Q: We begin with two sequences. The target is a toxin of the RelE/ParE family from Sphingomonadaceae: MKLEFAAEAEADLEAIAAFIARDSLQQALRFIAELREACESLTTFPRRFPVAHQDKRGEVRKALYGNYLIFFKIEEETIYVIHILHGATDYEVRFPAP
The binder is an 84-residue minibinder, and its starting design reads: DEAKLRKEVEELVEFIFEVMENRSYSPETAATIELLAAKLLARRLKNDNPDLLRLVARFFKRIYDRTGDEVFYKVYKILESALA

Folding the sequences together gives this model.
């Protein structure tokens, strides 16, 4: 099973890193490494994670890592990460209406 | 201040090498971290200490010349592109 990141998720990772880097460059990079490894773990039994949103194109699932939520889709043999957002973010407005 | 910045840069460079040696990271994760580190270093140093940025870029270029590992060349190019 492959892992891919949408452009929005790549931007989310960079924003998270930049935010943490204001305090510590090393902590930022360690956390991004942890987040990316958590995303890689999604390829194992990905349907165990709850559905956060469902639209015409399928289910968007969420996985928690620390204070962040990893939003992803399962498309054939690919896990497609679409957003990584802080848990306090109003993420409902980020997804298109059904 | 300047001493704190140099320490942060040294710690980040050490972390890059730790990531390269750590077999528990996937190649994709290691590559992401190495390139992101270069971007963050460039952003931190570009205006605050361009001489240190140049020194770090030359350091990675020398490692590329010695090892042939393309990741070091990519890191070098990101740092170099931030210099005016």
């Amino acid at each position: 099973m492959k892992l891919e990141f949408a452009a929005e998720a790549e931007a989310d990772l960079e924003a998270i890193a930049a935010f943490i880097a204001r305090d510590s460059l090393q902590q930022a990079l360690r956390f991004i490494a942890e987040l990316r490894e958590a995303c890689e773990s999604l390829t194992t039994f990905p349907r165990r994670f709850p559905v956060a949103h469902q639209d015409k194109r399928g289910e968007v699932r969420k996985a928690l890592y620390g204070n962040y939520l990893i939003f992803f889709k399962i498309e054939e043999e690919t896990i497609y990460v679409i957003h990584i957002l802080h848990g306090a973010t109003d993420y409902e407005v980020r997804f298109p209406a059904p | 201040d300047e001493a704190k910045l140099r320490k942060e840069v040294e710690e980040l460079v050490e972390f890059i090498f730790e990531v390269m040696e750590n077999r528990s990271y996937s190649p994709e994760t290691a590559a992401t971290i190495e390139l992101l580190a270069a971007k963050l270093l460039a952003r931190r140093l570009k205006n605050d200490n361009p001489d240190l940025l140049r020194l770090v870029a030359r350091f990675f270029k020398r490692i590329y010349d010695r090892t042939g590992d393309e990741v070091f060349y990519k890191v070098y190019k990101i740092l170099e592109s931030a210099l005016a």
Where do the two meet?

A: On the target's helices, along a stretch from L13 to E40 that mixes greasy residues (A17, A21, L25, L29, I32, A33) with charged ones (E14, R30, E34, R36, E37, E40). The binder covers it with helix 1, the loop after it, and helix 2. Its L12, F15, I33, L36 and L40 supply greasy contacts, while K39 pairs with the target's E14 and E18 with its R30. All structures and all effects on binding described here come from a prediction model; none has been measured in a laboratory.

Q: The first design carries F15N+I33K+L40I, with F15 in helix 1 and the others in helix 2. How does it fare against the start?

A: It shows a large predicted loss, so the start remains the incumbent. F15 lies against the target's Q26, L29 and R30, I33 against L29, I32 and A33, and L40 against A21 and L29. With the mutations, the model settles on no reliable placement, so the new contacts can't be read. Putting polar N15 and charged K33 against greasy L29 is a likely problem, but the three mutations aren't separated.

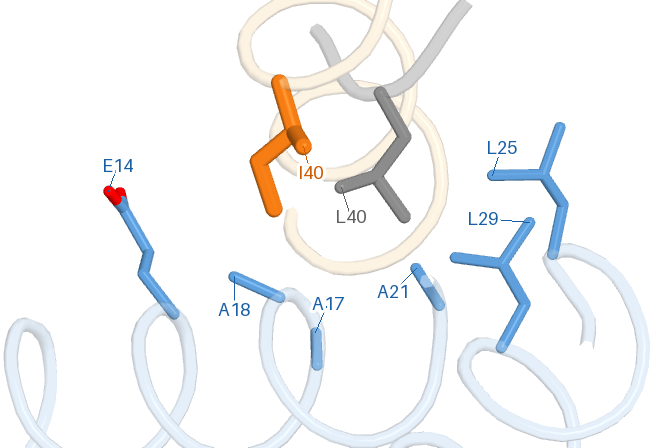
L40I, old side chain gray and new one orange, laid onto the earlier pose beside the target's A21, L25 and L29 in blue. Only one of the repeated predictions is pictured each time, with dashes for its possible hydrogen bonds; only those that persist from model to model count as bonds in the text.

Q: What about E11Y+F15Y, both in helix 1?

A: Predicted affinity falls, and the incumbent stays. E11 only grazes the target's Q26 beforehand, whereas F15 is in firm contact with Q26, L29 and R30. The mutant's pose is again too uncertain to interpret. Tyrosine keeps the ring at 15 but adds a polar hydroxyl, which may suit L29 less well; E11Y could equally be responsible.

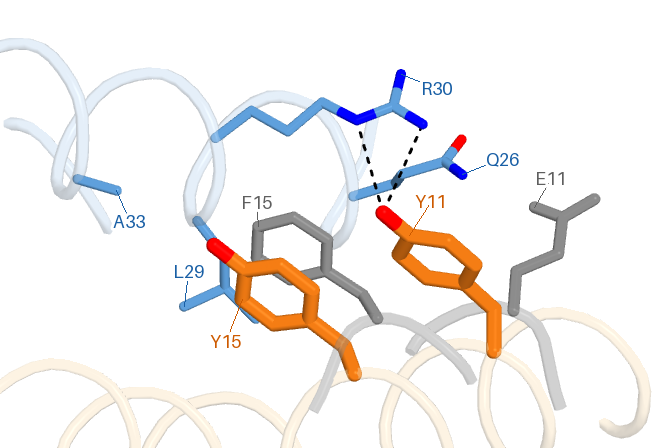
E11Y and F15Y near the target's Q26, L29, R30 and A33.

Q: Now E21G+I63L, in helices 1 and 3?

A: No real predicted change, and the incumbent is kept. Neither position has a steady contact with the target before or after, which fits the flat result.

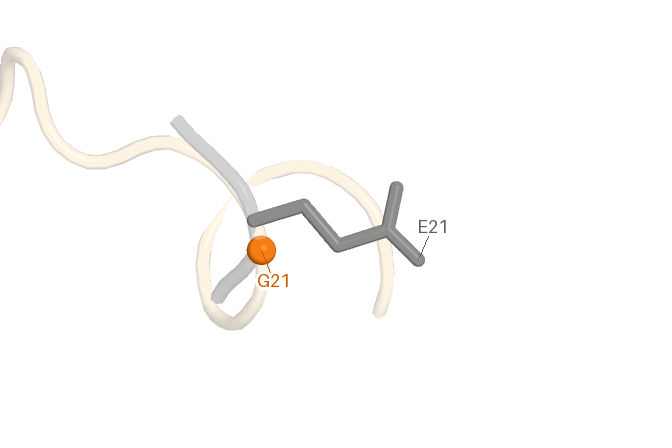
E21G, with no target residue close enough to be drawn.

Q: Next, E28G+V71G. Position 28 is in helix 2, 71 in helix 4.

A: This is expected to be a much stronger binder, and it becomes the incumbent. E28 sits near the target's E40, negative beside negative. G28 removes that charge, and its backbone hydrogen-bonds to R36. E11's backbone also gains a bond to Q26, while L36 gives up A17 and L29. Relief of the repulsion is a plausible reason, though V71G, away from the target, came along too.

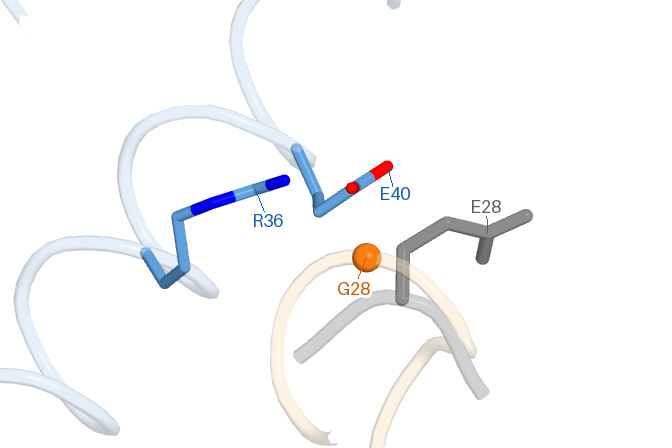
E28G beside the target's R36 and E40.

Q: The design after that has T29V+T32W+K39Y, all in helix 2?

A: It is predicted to destabilize the complex badly, and the incumbent holds. T29 touches the target's A33 and R36 and hydrogen-bonds to E37; T32 hydrogen-bonds to R36; K39 forms a salt bridge with E14. No dependable pose emerges for the mutant. Valine can't hydrogen-bond through its side chain and tyrosine carries no positive charge, so lost polar partners may explain the drop, without showing which mutation matters most.

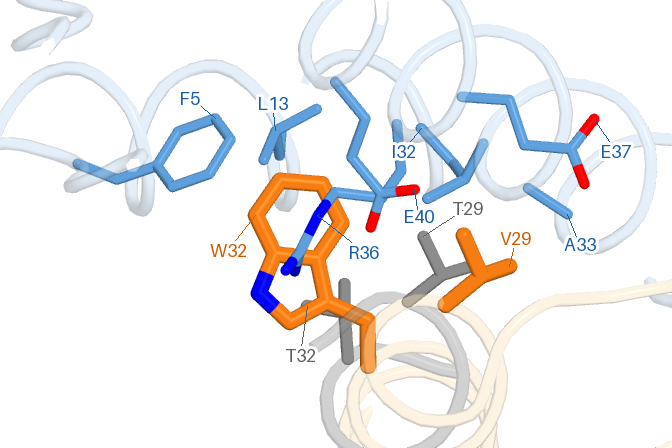
T29V and T32W near the target's A33, R36, E37 and E40.

Q: F15V+I33L: two greasy residues exchanged for two others?

A: A large predicted loss; the incumbent stands. V15 still reaches the target's L29 and adds L25, but leaves R30. L33 keeps all of I33's neighbors: L29, I32 and A33. Elsewhere, E8 loses its contacts with L25 and E11 its backbone bond to Q26. These changes seem too modest to account for so large a drop, and the pair doesn't reveal which mutation is to blame.

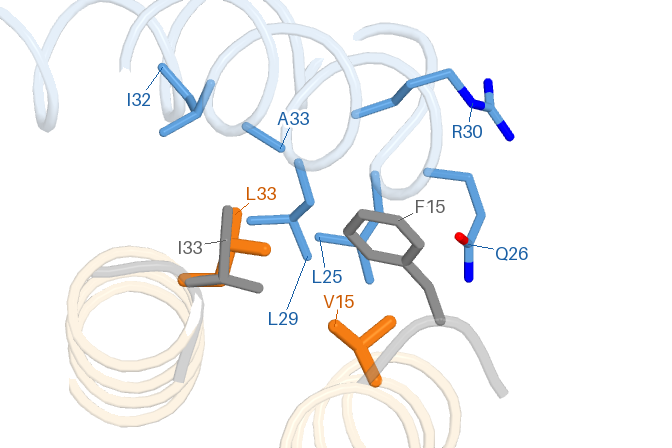
F15V and I33L among the target's L25, L29, R30, I32 and A33.

Q: And F15V+R23P, the second in the loop after helix 1?

A: Predicted affinity rises, making this the incumbent. V15 rests on the target's Q26, L29 and R30, one residue more than F15 had touched. R23 has no steady contact, and neither does P23. E11 now lies against Q26, yet backbone bonds from E11 and G28 disappear. The contacts don't clearly explain the gain. They do show that valine at 15 can accompany a better prediction, so it needn't be what sank the previous design.

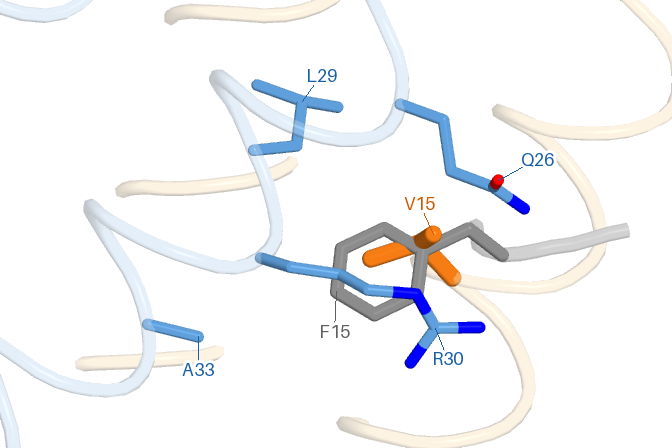
F15V beside the target's Q26, L29, R30 and A33.

Q: V9I+L36T, in helices 1 and 2?

A: It is expected to be a weaker binder, so the incumbent remains. L36 touches the target's E14 and I32; T36 gives up both for L29. I9 adds no more than a glancing touch on L25. Threonine is smaller and more polar than leucine, which may weaken the greasy contact here, though V9I isn't ruled out.

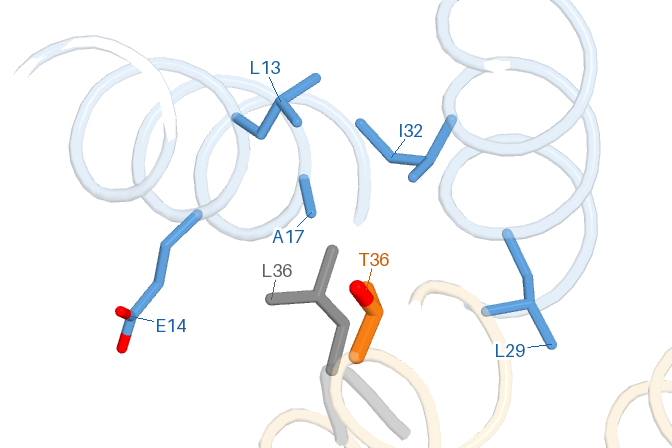
L36T among the target's E14, A17, L29 and I32.

Q: What of L12A+G28E+L35R, which brings glutamate back at 28?

A: Predicted affinity is essentially level, and the incumbent is retained. A12 keeps the target's L25 but loses L29, as expected of a shorter side chain. E28 is once more near E40, like charge against like. R35 forms a salt bridge with E10, where L35 had no steady contact. That new pairing may offset the other changes, but the design can't say how much each contributes.

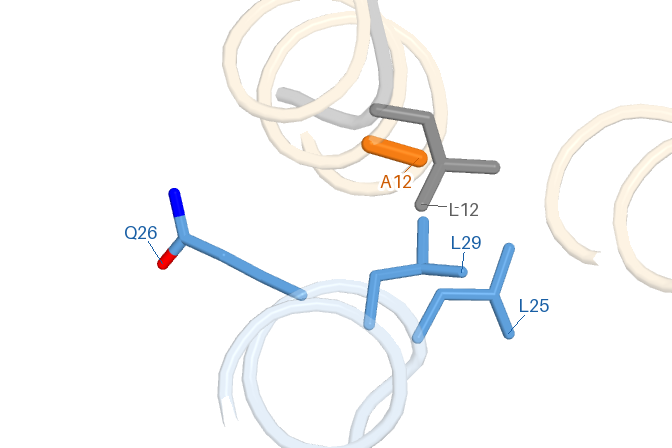
L12A beside the target's L25, Q26 and L29.

Q: V15Y+S24F, one in helix 1 and one in the loop?

A: A predicted loss, leaving the incumbent in place. Y15 keeps the target's L29 and R30 but drops Q26, and E11 leaves Q26 as well. S24 only skims E37, and F24 finds no steady contact at all. As with F15Y, tyrosine's polar hydroxyl may suit this spot poorly, but S24F is a possible culprit too.

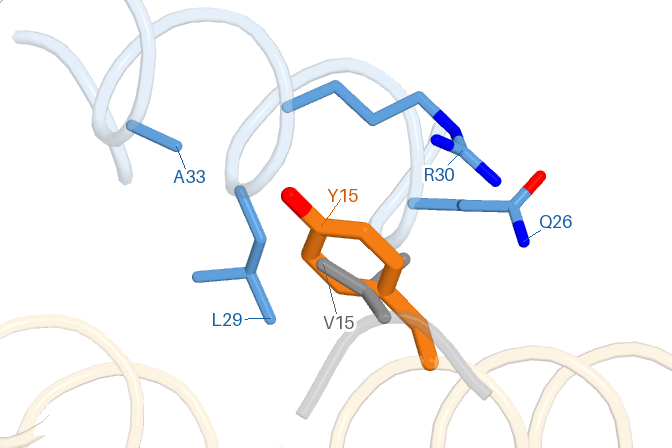
V15Y near the target's Q26, L29, R30 and A33.

Q: G28E+I33L+R44A, all in helix 2?

A: Predicted affinity falls steeply; the incumbent is unchanged. R44's side chain hydrogen-bonds to the backbone of the target's A21 and rests on L25, I33 contacts L29, I32 and A33, and G28 just brushes R36. The mutant has no trustworthy pose. Alanine is too short and nonpolar to replace R44's bond, a possible cause among three.

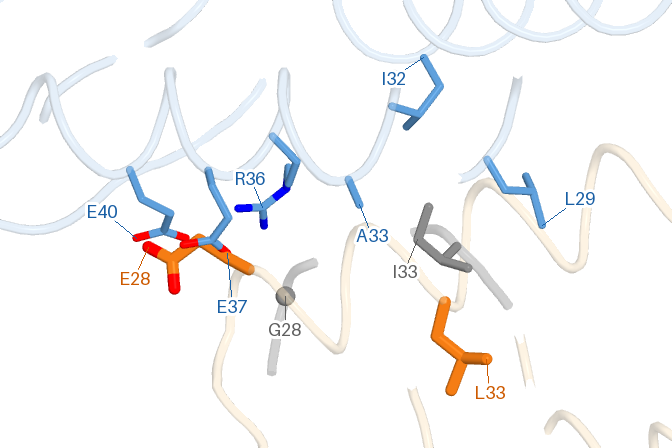
G28E and I33L, laid onto the earlier pose near the target's L29, I32, A33, R36 and E40.

Q: Y25K+T29V+L41H, running from the loop into helix 2?

A: The complex is predicted to be strongly destabilized, and the incumbent stays. Y25 covers the target's A33 and E37, T29 touches A33 and R36 and bonds to E37, and L41 barely meets L25. The model is unsure where the mutant sits. Loss of Y25's aromatic ring and T29's hydroxyl may both hurt, but they can't be told apart.

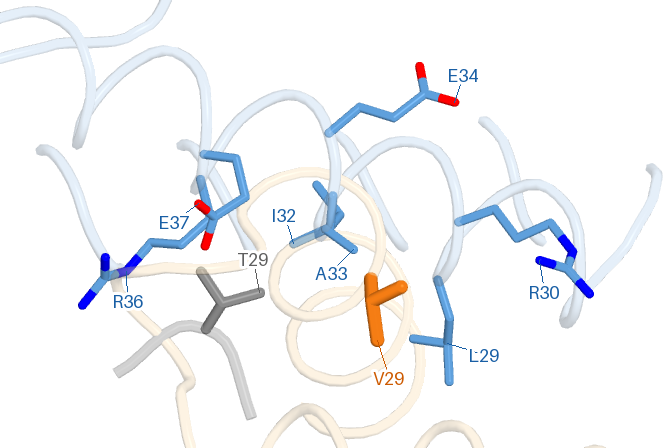
T29V, laid onto the earlier pose by the target's A33, R36 and E37.

Q: S24K+N49P+D69E, all in loops?

A: A predicted gain, and a new incumbent. K24 forms a salt bridge with the target's E34, where S24 had made only slight contact with E37. Y25 also gains a hydrogen bond to E34, and L40 now reaches L29, though R44 leaves L25. Positions 49 and 69 stay clear of the target, so the new charge pairing is the likeliest reason.

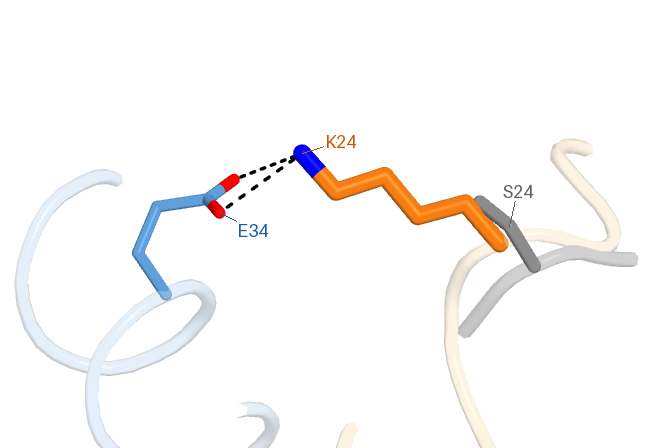
S24K facing the target's E34.

Q: E11L+K39E+L40K, with charge altered at all three positions?

A: A severe predicted loss; the incumbent is kept. E11 lies on the target's Q26 and bonds to it through its backbone, K39 pairs with E14, and L40 nestles among A17, A18, A21, L25 and L29. No reliable pose replaces this. K39E would set negative against negative E14, and L40K would put charge among greasy residues; either could be costly.

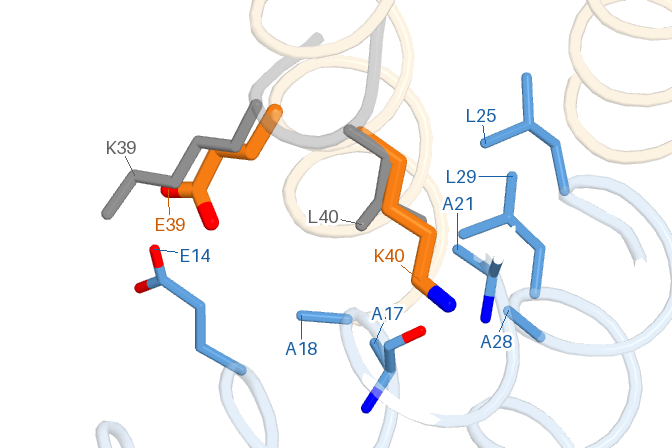
K39E and L40K, laid onto the earlier pose among the target's E14, A17, A21, L25 and L29.

Q: E14R+K24R, in helix 1 and the loop?

A: Predicted affinity barely moves, and the incumbent stays. R24 keeps the salt bridge with the target's E34, as its matching positive charge allows. R14 loses E14's hydrogen bond to Q26, apparently at little cost in this pairing.

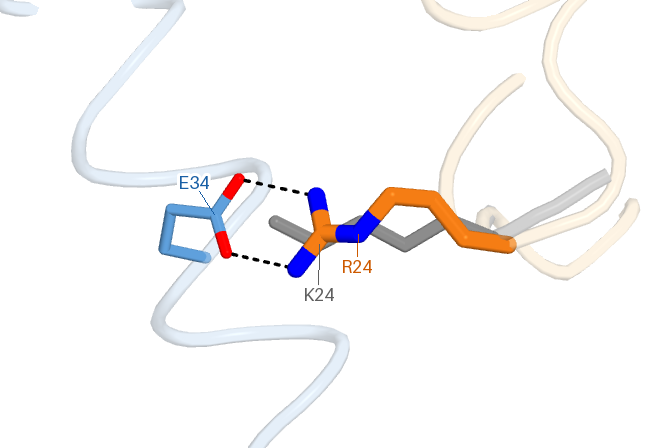
K24R facing the target's E34.

Q: E11D+Y25W+A37P, spread over helix 1, the loop and helix 2?

A: It is expected to be a far weaker binder, so the incumbent survives. The whole pose shifts. W25 trades the target's A33, E37 and E34 for R36 and E40, V15 loses Q26 and R30, and L12 loses L29. D11 bonds to Q26, and P37 meets I32. Tryptophan's extra bulk may not fit where tyrosine sat, but the other two mutations could also drive the shift.

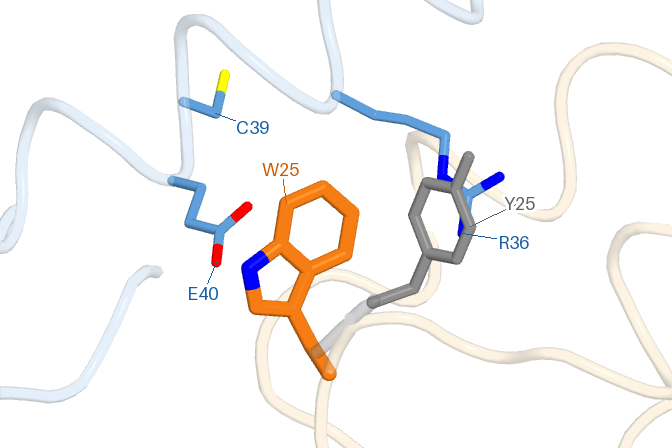
Y25W near the target's R36, C39 and E40, with the old binder laid onto the new pose.

Q: E8D+E18D, two shortened acids in helix 1?

A: No meaningful predicted change; the incumbent stays put. D18 keeps the salt bridge with the target's R30, and D8 still touches L25. Some contacts from E11, V15 and K39 fade. Keeping the negative charge at 18 is probably what counts.

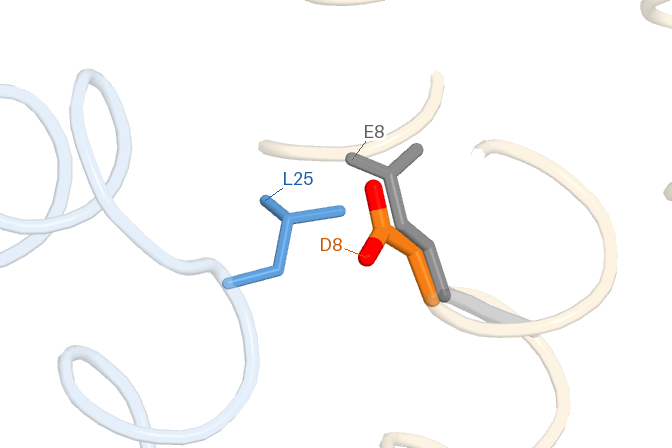
E8D beside the target's L25.

Q: And I33N+K39R+R43D, in helix 2?

A: A large predicted loss, and the incumbent is retained. N33 exchanges greasy contact with the target's L29, I32 and A33 for a hydrogen bond to L29's backbone. R39 keeps the salt bridge with E14, but D43 loses R43's own bridge to E14 and its contact with A18. Polar N33 among greasy residues and the reversed charge at 43 are both plausible causes.

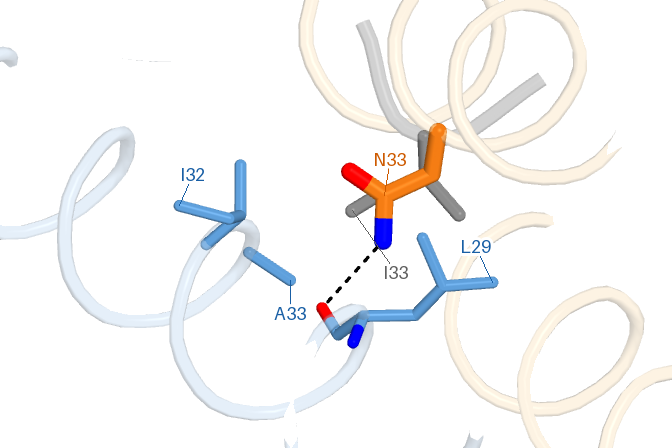
I33N among the target's L29, I32 and A33.

Q: Which design is the overall best?

A: The one with E28G+V71G, F15V+R23P and S24K+N49P+D69E, which is expected to be a much stronger binder than the start: DEAKLRKEVEELVEVIFEVMENPKYSPGTAATIELLAAKLLARRLKNDPPDLLRLVARFFKRIYDRTGEEGFYKVYKILESALA

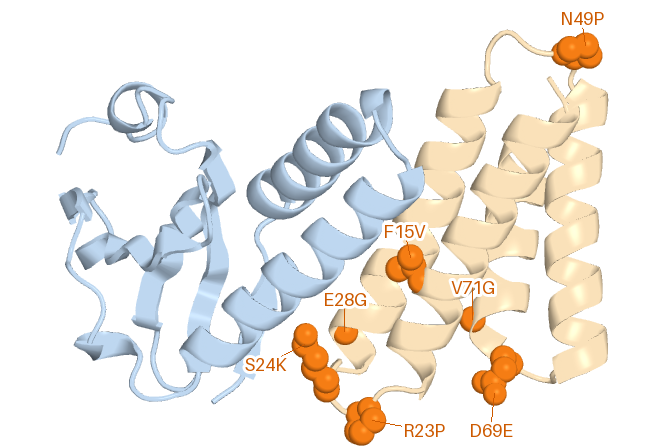
The whole final complex, target pale blue and binder pale orange, with side chains that differ from the start as orange spheres.

Q: So what does this target want from a binder?

A: The predictions favor greasy side chains at 33, 36 and 40, facing the target's A17, L25, L29 and I32. Polar or charged replacements there always come with losses, and even I33L and L40I appear only in losing designs, never alone. Position 15 favors valine; phenylalanine serves, while tyrosine twice accompanies a loss. Position 12 may tolerate alanine.

Charge should answer charge: lysine or arginine at 24 for E34, a positive residue at 39 and probably 43 for E14, and an acid at 18 for R30. Y25 and T29 look worth keeping, since every design changing them falls sharply, though always with other mutations. R44 may matter too. Glycine at 28 looks helpful, but glutamate's return there once costs nothing visible, so that lesson stays open. What to avoid is polarity against the greasy patch and negative charge facing E14.